Engineer: The target is the DifB protein from Pseudomonadota, possibly a single domain of it: MSATVKLKHALAKELRKAALAFPETVEDFPWGHNAFKVAGKKAFLFMGEDEKGGWSASMKLPFRNDEALAVKGAQRTEYGLGRAGWITFRFTAKAKPPMPKLIDYLDESWRAVAPKKLSAAFAPPAVPKRRKAT

The starting binder is a nanobody: EVQLQESGGGLVQAGGSLRLSCAASGRTSSIAAMGWFRQAPGKEREFVAEIEWSGGRTYYADSVKGRFTISRDNAKNTVYLQMNSLKPEDTAVYYCAAINPLFPGESYWGQGTQVTVSS

Backbone model:
Amino acid sequence: MSATVKLKHALAKELRKAALAFPETVEDFPWGHNAFKVAGKKAFLFMGEDEKGGWSASMKLPFRNDEALAVKGAQRTEYGLGRAGWITFRFTAKAKPPMPKLIDYLDESWRAVAPKKLSAAFAPPAVPKRRKAT
Amino acid sequence: EVQLQESGGGLVQAGGSLRLSCAASGRTSSIAAMGWFRQAPGKEREFVAEIEWSGGRTYYADSVKGRFTISRDNAKNTVYLQMNSLKPEDTAVYYCAAINPLFPGESYWGQGTQVTVSS
Repeated sequence: MSATVKLKHALAKELRKAALAFPETVEDFPWGHNAFKVAGKKAFLFMGEDEKGGWSASMKLPFRNDEALAVKGAQRTEYGLGRAGWITFRFTAKAKPPMPKLIDYLDESWRAVAPKKLSAAFAPPAVPKRRKAT
Repeated sequence: EVQLQESGGGLVQAGGSLRLSCAASGRTSSIAAMGWFRQAPGKEREFVAEIEWSGGRTYYADSVKGRFTISRDNAKNTVYLQMNSLKPEDTAVYYCAAINPLFPGESYWGQGTQVTVSS
């Protein structure tokens, strides 16, 4: 079997598609899961699925860390990465997370790790404005 | 599929210094972060320091901040822990870990290296 991992969940695929749209993004497969790296080596998104059809994503949110914790299924990433502003989102198979918000967060994560010259040349993707979660 | 080997532990007087090393081999291109943890007799393993694998930010437990420095040599796939101003309460087995940010239970661990700080 190839080392590649295909995500099965439709919403995980949607987030993966958004991640791959960022400049100089390469996918890698640590621990049998998915990682998305910019400029050769800096990951801005980790994703994985469990055997019950749930899925998880971890990303770096230095500015909207506290806001992101209000999303159902969000927690600080464990250990030092959590102190660095990384958030892990855990979703059950039937969960309906706010995908426009997650994609907006993904832009923050990419910009937090990308070289400044690269990110300054790239306009953010269009993302609908979000209300506070109810 | 990642192997970790710690070295540099030993006996040192209080106020002294030690430098721990952790060499990573195997599929190291997939490591998100590496860290150091320690376990004293009768206590739970506790976080000490962590560095983002890509040479990114470093993070420390409050008990070691200002005294310990974690660093990385990308060419050698090696992470270091410089331990200064050592205290008897730093006595523990020190473990290197390659952290899985999604599923921490899937992290890789070394066998540990003993650090003993005499009073």

Where does it sit?

Analyst: Its CDR3 lies against target W31, H33 and F46, while CDR2 and framework residues meet the target's Y79 to A84 stretch. Binder E52 forms a salt bridge with target K60, and CDR1 reaches target P30. Numbering runs sequentially along each chain, with no antibody scheme. Every structure and outcome here is predicted, and none is measured.

Engineer: The first step is A32D in CDR1 with I99G in CDR3. What happens?

Analyst: The pair is predicted to be deleterious. Binder A32 rests against target F46, and I99 against target Y79. After the edits the nanobody sits differently, with D32 beside Y79 and G99 just grazing target W31. A charge in an aromatic neighborhood or the loss of a hydrophobic side chain could be responsible. The starting sequence remains the working design.

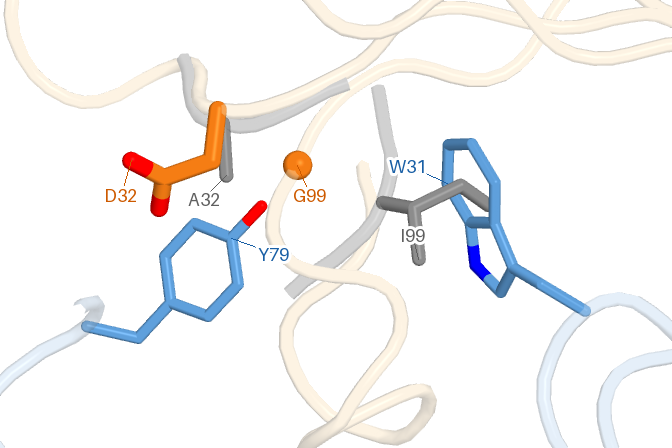
A32D and I99G near target W31 and Y79, with the old binder laid onto the new pose, old side chains gray, new ones orange and target residues blue. These views use one predicted model apiece and draw its polar contacts as dashes; only those that persist from model to model count as bonds in the text.

Engineer: What about Y59R in CDR2 and A98T in CDR3?

Analyst: Predicted affinity falls sharply, so neither is kept. Binder Y59 covers target G80, R83 and A84, while A98 only brushes target W31. The variant cannot be placed reliably, so its contacts are unknown. Arginine might be repelled by R83, but the threonine could also matter.

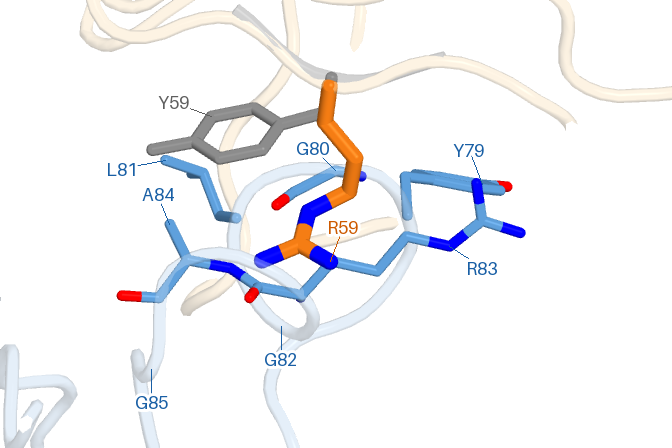
Y59R near target G80, R83 and A84, with the variant laid onto the earlier design's pose.

Engineer: And E52D in CDR2 with P101T in CDR3?

Analyst: The modelled interface deteriorates severely, leaving no trustworthy pose, and both edits are dropped. Binder E52 pairs with target K60 and hydrogen-bonds to W86, which a shorter aspartate may struggle to reach. Binder P101 nestles among target W31, F46 and L81, its backbone bonded to T88. Threonine would be more polar there and restrain the loop less.

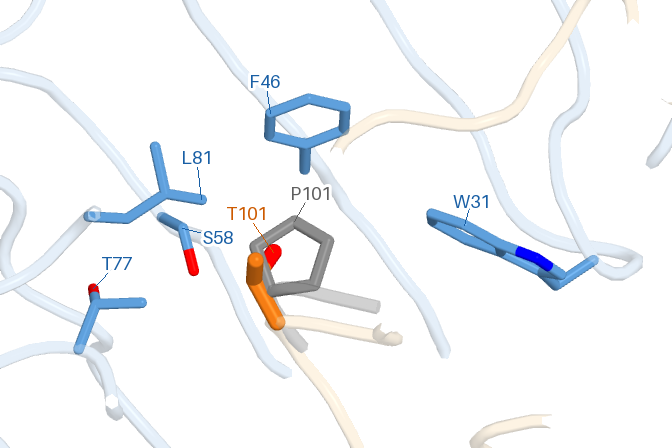
P101T with target W31, F46 and L81.

Engineer: How do F103T and Y108G, both in CDR3, fare?

Analyst: They are predicted to be neutral, and the working design stands. Threonine still touches target H33, as phenylalanine does, while glycine gives up most of the tyrosine's contact with target W31. Binder E106 loses its hydrogen bond to H33, but binder N100 gains one and binder I31 meets W31, which may compensate.

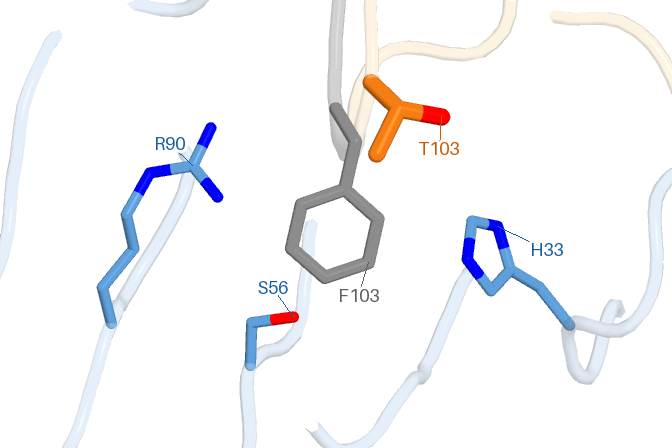
F103T beside target H33, S56 and R90.

Engineer: What comes of S29D in CDR1 and R57I in CDR2?

Analyst: Predicted affinity rises. Binder S29 is only marginally in contact with target D28 and K37, whereas aspartate forms a salt bridge with K37 and lies against K41, despite the like charge of D28 nearby. Binder R57 hovers near target K60, another positive residue, while isoleucine settles against target A84. Binder S30 also gains a hydrogen bond to K37. Better charge matching is a plausible reason at either position, and both edits enter the working design.

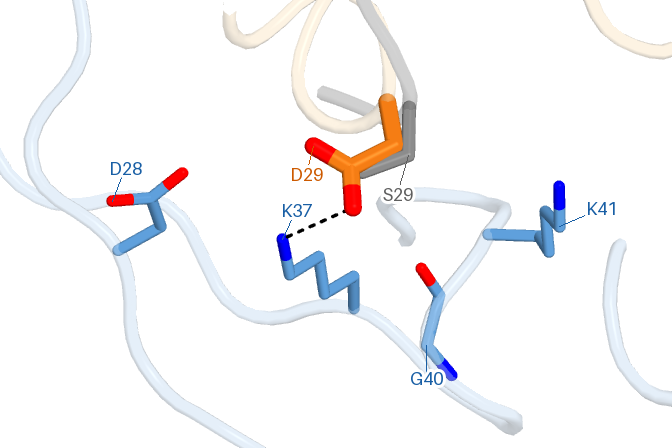
S29D with target D28, K37 and K41, the old binder laid onto the new pose.

Engineer: Then G105S and E106T in CDR3?

Analyst: These are predicted to stabilize the complex greatly, and both are carried forward. Neither glycine nor serine at 105 holds a lasting contact. Binder E106 hydrogen-bonds to target H33, whereas threonine merely skims target W31. Elsewhere, binder E52, S54 and I99 gain contact with target K60, V113 and Y79, respectively. The edited residues' own contacts don't explain the gain, though a better-set loop might.

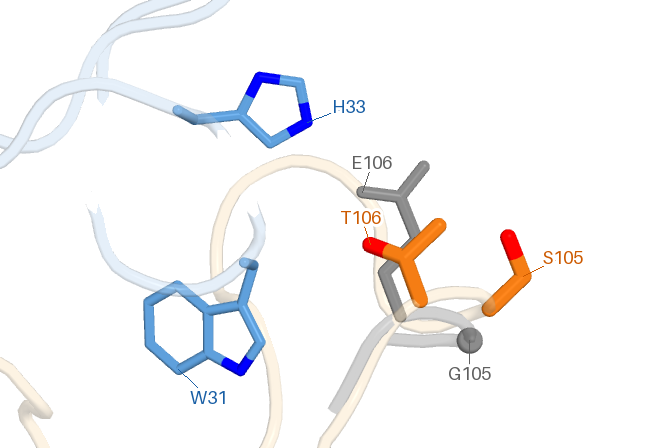
G105S and E106T near target W31 and H33.

Engineer: What do P104S and S107A do in that loop?

Analyst: They are predicted to be strongly deleterious and are discarded. Binder P104 leans on target E78, which serine hardly reaches, and alanine at 107 loses the serine's faint touch on target W31. Binder S30 also loses its hydrogen bond to target K37. Proline's rigidity may help position the nanobody.

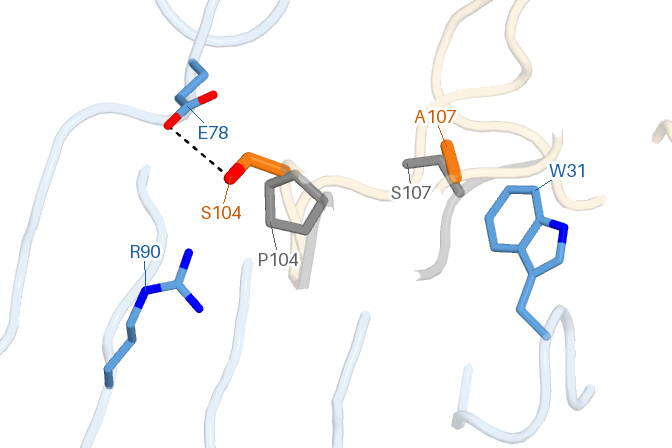
P104S and S107A with target W31, E78 and R90.

Engineer: Suppose we take S30P in CDR1 and L102M in CDR3.

Analyst: The modelled interface deteriorates, so the working design is unchanged. Binder S30 hydrogen-bonds to target D28 and K37. Proline stays close to both but has no hydroxyl to offer. Methionine keeps most of the leucine's surroundings, including target H33, F46 and the backbone bond to R90, trading A57 for G48. The lost hydrogen bonds are the more visible cost, though neither edit is isolated.

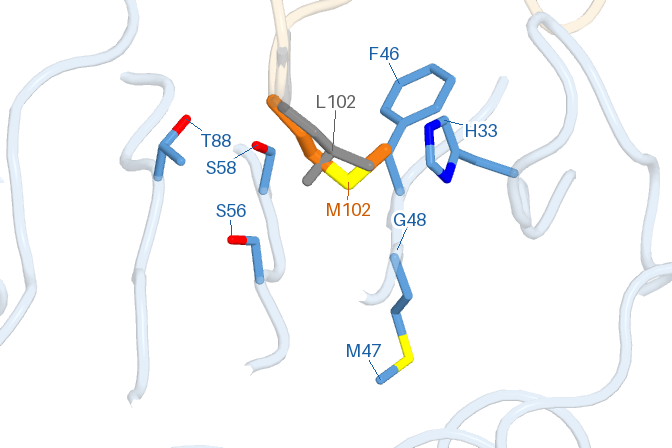
L102M among target H33, F46, M47, G48 and S56.

Engineer: How about S107K and Y108D at the end of CDR3?

Analyst: Predicted affinity drops steeply, and neither is retained. Lysine, like serine, scarcely meets target W31. Binder Y108 lies against W31 and hydrogen-bonds to its backbone. Aspartate also touches and bonds to that residue, but lacks an aromatic face. Binder S30 loses its bond to target K37, so the new charges may disturb the fit beyond their own loop.

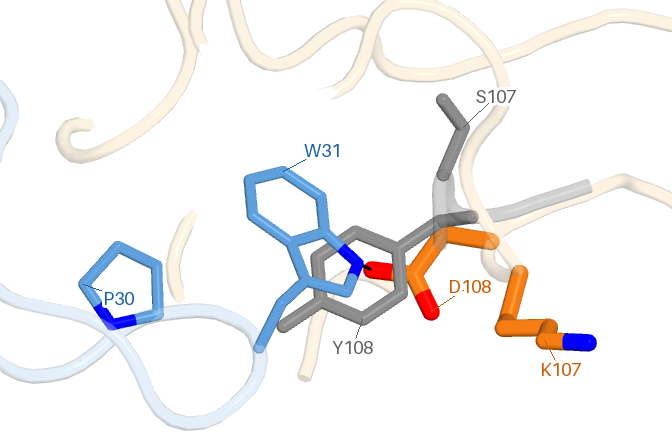
S107K and Y108D near target P30 and W31.

Engineer: What is predicted for S30N in CDR1 with P104V in CDR3?

Analyst: A large destabilization of the complex, so both are set aside. Asparagine preserves the serine's hydrogen bonds to target D28 and K37, and valine keeps the proline's contact with target E78 while adding Y79. Those contacts don't account for the loss. Binder I31 and A98 both lose hold of target W31, perhaps because the loops shift.

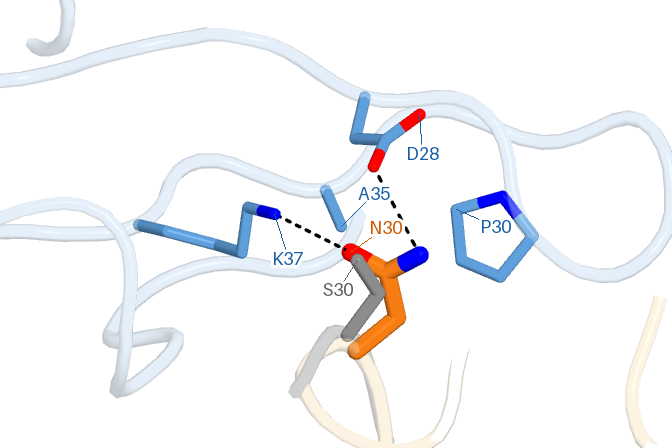
S30N with target D28, P30 and K37.

Engineer: And S30Y in CDR1 with F103H in CDR3?

Analyst: The modelled interface deteriorates markedly, and the pair is left behind. Tyrosine spreads across target D28, P30, A35 and K37 without the serine's hydrogen bonds. Binder F103 touches target H33 and G48, but histidine keeps only H33. Binder I31 and A98 again lose target W31, so the extra bulk at 30 may displace its neighbors.

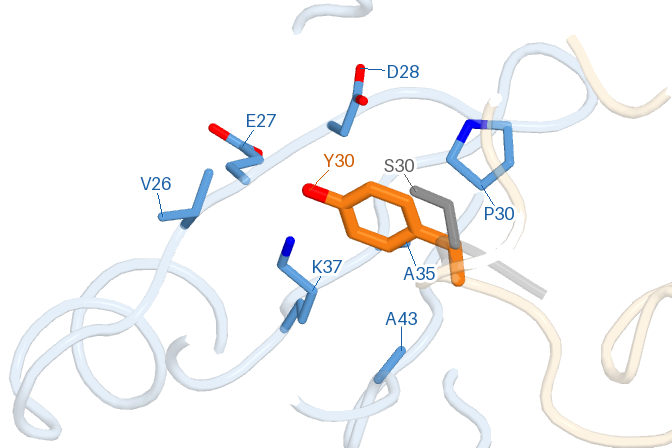
S30Y against target D28, P30, A35 and K37.

Engineer: What if I57R restores the CDR2 arginine, alongside F103D in CDR3?

Analyst: That combination is predicted to be highly deleterious and is not adopted. Arginine still reaches target A84, as isoleucine does, but aspartate abandons target H33 and G48. Since threonine is tolerated at 103 earlier, the trouble may be charge more than the missing ring. The restored arginine could contribute too.

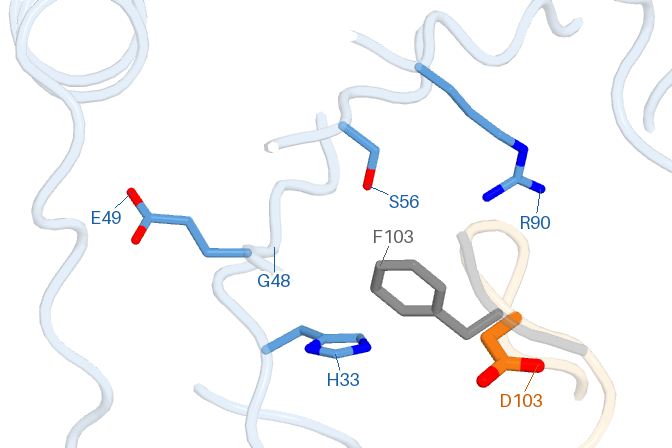
F103D near target H33 and G48.

Engineer: Where do I99D and S107T, both in CDR3, lead?

Analyst: To a major fall in predicted affinity and no dependable pose, so neither goes forward. Binder I99 sits against target Y79, while S107 is at the fringe of target W31. Aspartate would replace a hydrophobic contact with a charge, which seems more disruptive than threonine's extra methyl group.

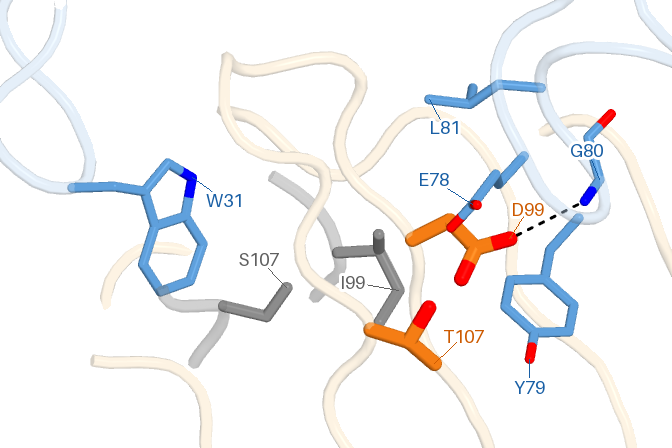
I99D and S107T with target W31, E78 and Y79.

Engineer: Consider R27K in CDR1 and I57V in CDR2.

Analyst: Predicted affinity is essentially unchanged, and the working design keeps R27 and I57. Lysine preserves the arginine's salt bridge to target D28. Valine retains the isoleucine's contact with target A84 and also touches R83. Each edit conserves the chemistry, which probably explains the tolerance.

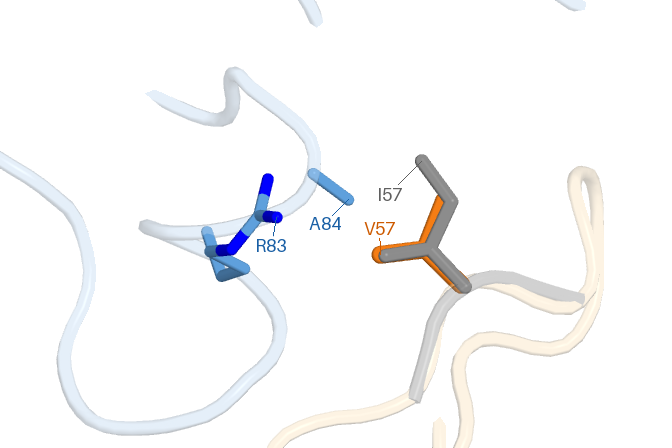
I57V beside target R83 and A84.

Engineer: What follows from N100R and P101A in CDR3?

Analyst: They are predicted to destabilize the complex severely and are rejected. Binder N100 adjoins target W31, and P101 fits among target W31, F46, S58 and L81. As with P101T, no credible placement emerges. That suggests the proline matters, although both replacements come with another edit, and here the bulky arginine may be hard to accommodate.

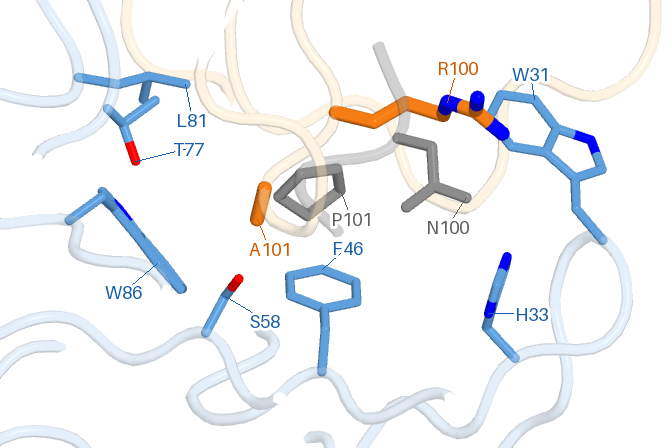
N100R and P101A with target W31, F46, S58 and L81.

Engineer: How does S30Y in CDR1 do with Y108K in CDR3?

Analyst: Predicted affinity falls a long way, leaving the working design as it is. Tyrosine at 30 again trades hydrogen bonds with target D28 and K37 for broader contact. Lysine stays against target W31 but lacks the backbone bond that binder Y108 makes there. Binder I31 loses W31 in both S30Y variants, which hints at a shared cause.

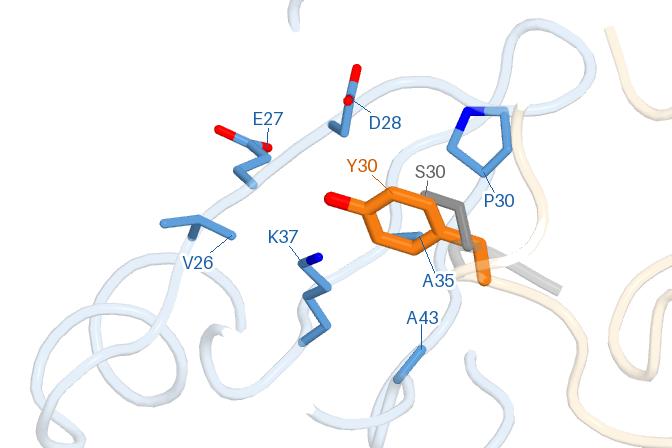
S30Y near target D28, P30, A35 and K37.

Engineer: And R27Y in CDR1 with F103E in CDR3?

Analyst: The modelled interface deteriorates greatly, and neither edit is taken up. Tyrosine gives up the arginine's salt bridge with target D28 and touches target S2 instead. Glutamate, like aspartate before it, holds none of the phenylalanine's contacts with target H33 and G48. Either loss could matter.

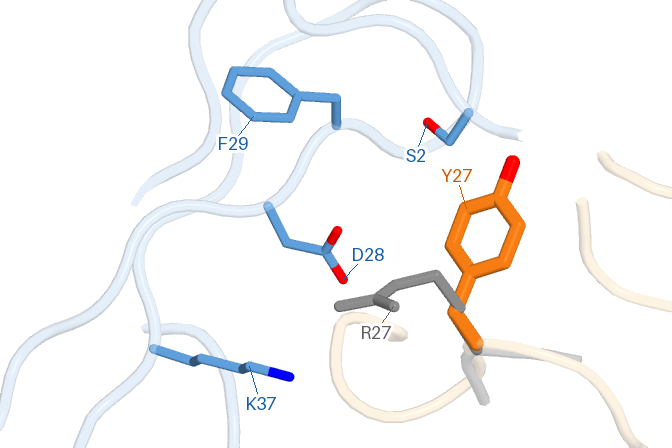
R27Y with target S2, D28 and K37.

Engineer: Which design is best overall?

Analyst: The one carrying S29D, R57I, G105S and E106T, with a confidently modelled interface and much higher predicted affinity than the start: EVQLQESGGGLVQAGGSLRLSCAASGRTDSIAAMGWFRQAPGKEREFVAEIEWSGGITYYADSVKGRFTISRDNAKNTVYLQMNSLKPEDTAVYYCAAINPLFPSTSYWGQGTQVTVSS

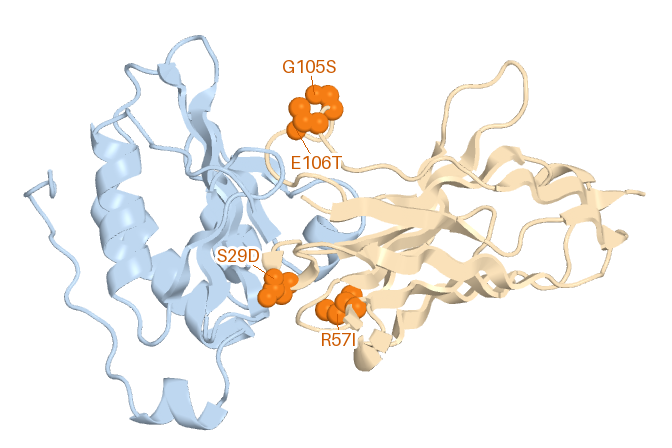
The whole final complex, with the target pale blue, the binder pale orange and side chains that differ from the start as orange spheres.

Engineer: So what does this target want from a binder?

Analyst: The predictions favor a largely hydrophobic center with matched charges around it. Binder A32, P101 and L102 cover the surface around target F46, I99 meets target Y79, and Y59 lies along target Y79, G80 and R83. In CDR2, E52 reaches target K60, E50 bonds to the backbone of target G80 and L81, and isoleucine or valine at 57 suits target A84.

In CDR1, they favor a positive residue at 27 for target D28, aspartate at 29 for target K37, and a small serine at 30 bonding to both. In CDR3, they favor prolines at 101 and 104, with serine and threonine at 105 and 106 despite little direct contact.

The changes to avoid are acids at binder 32, 99 or 103, charges at 108, arginine at 59 or 100, and bulk at 30. Because every edit comes paired, these predicted preferences are firmer for the combinations than for any single residue.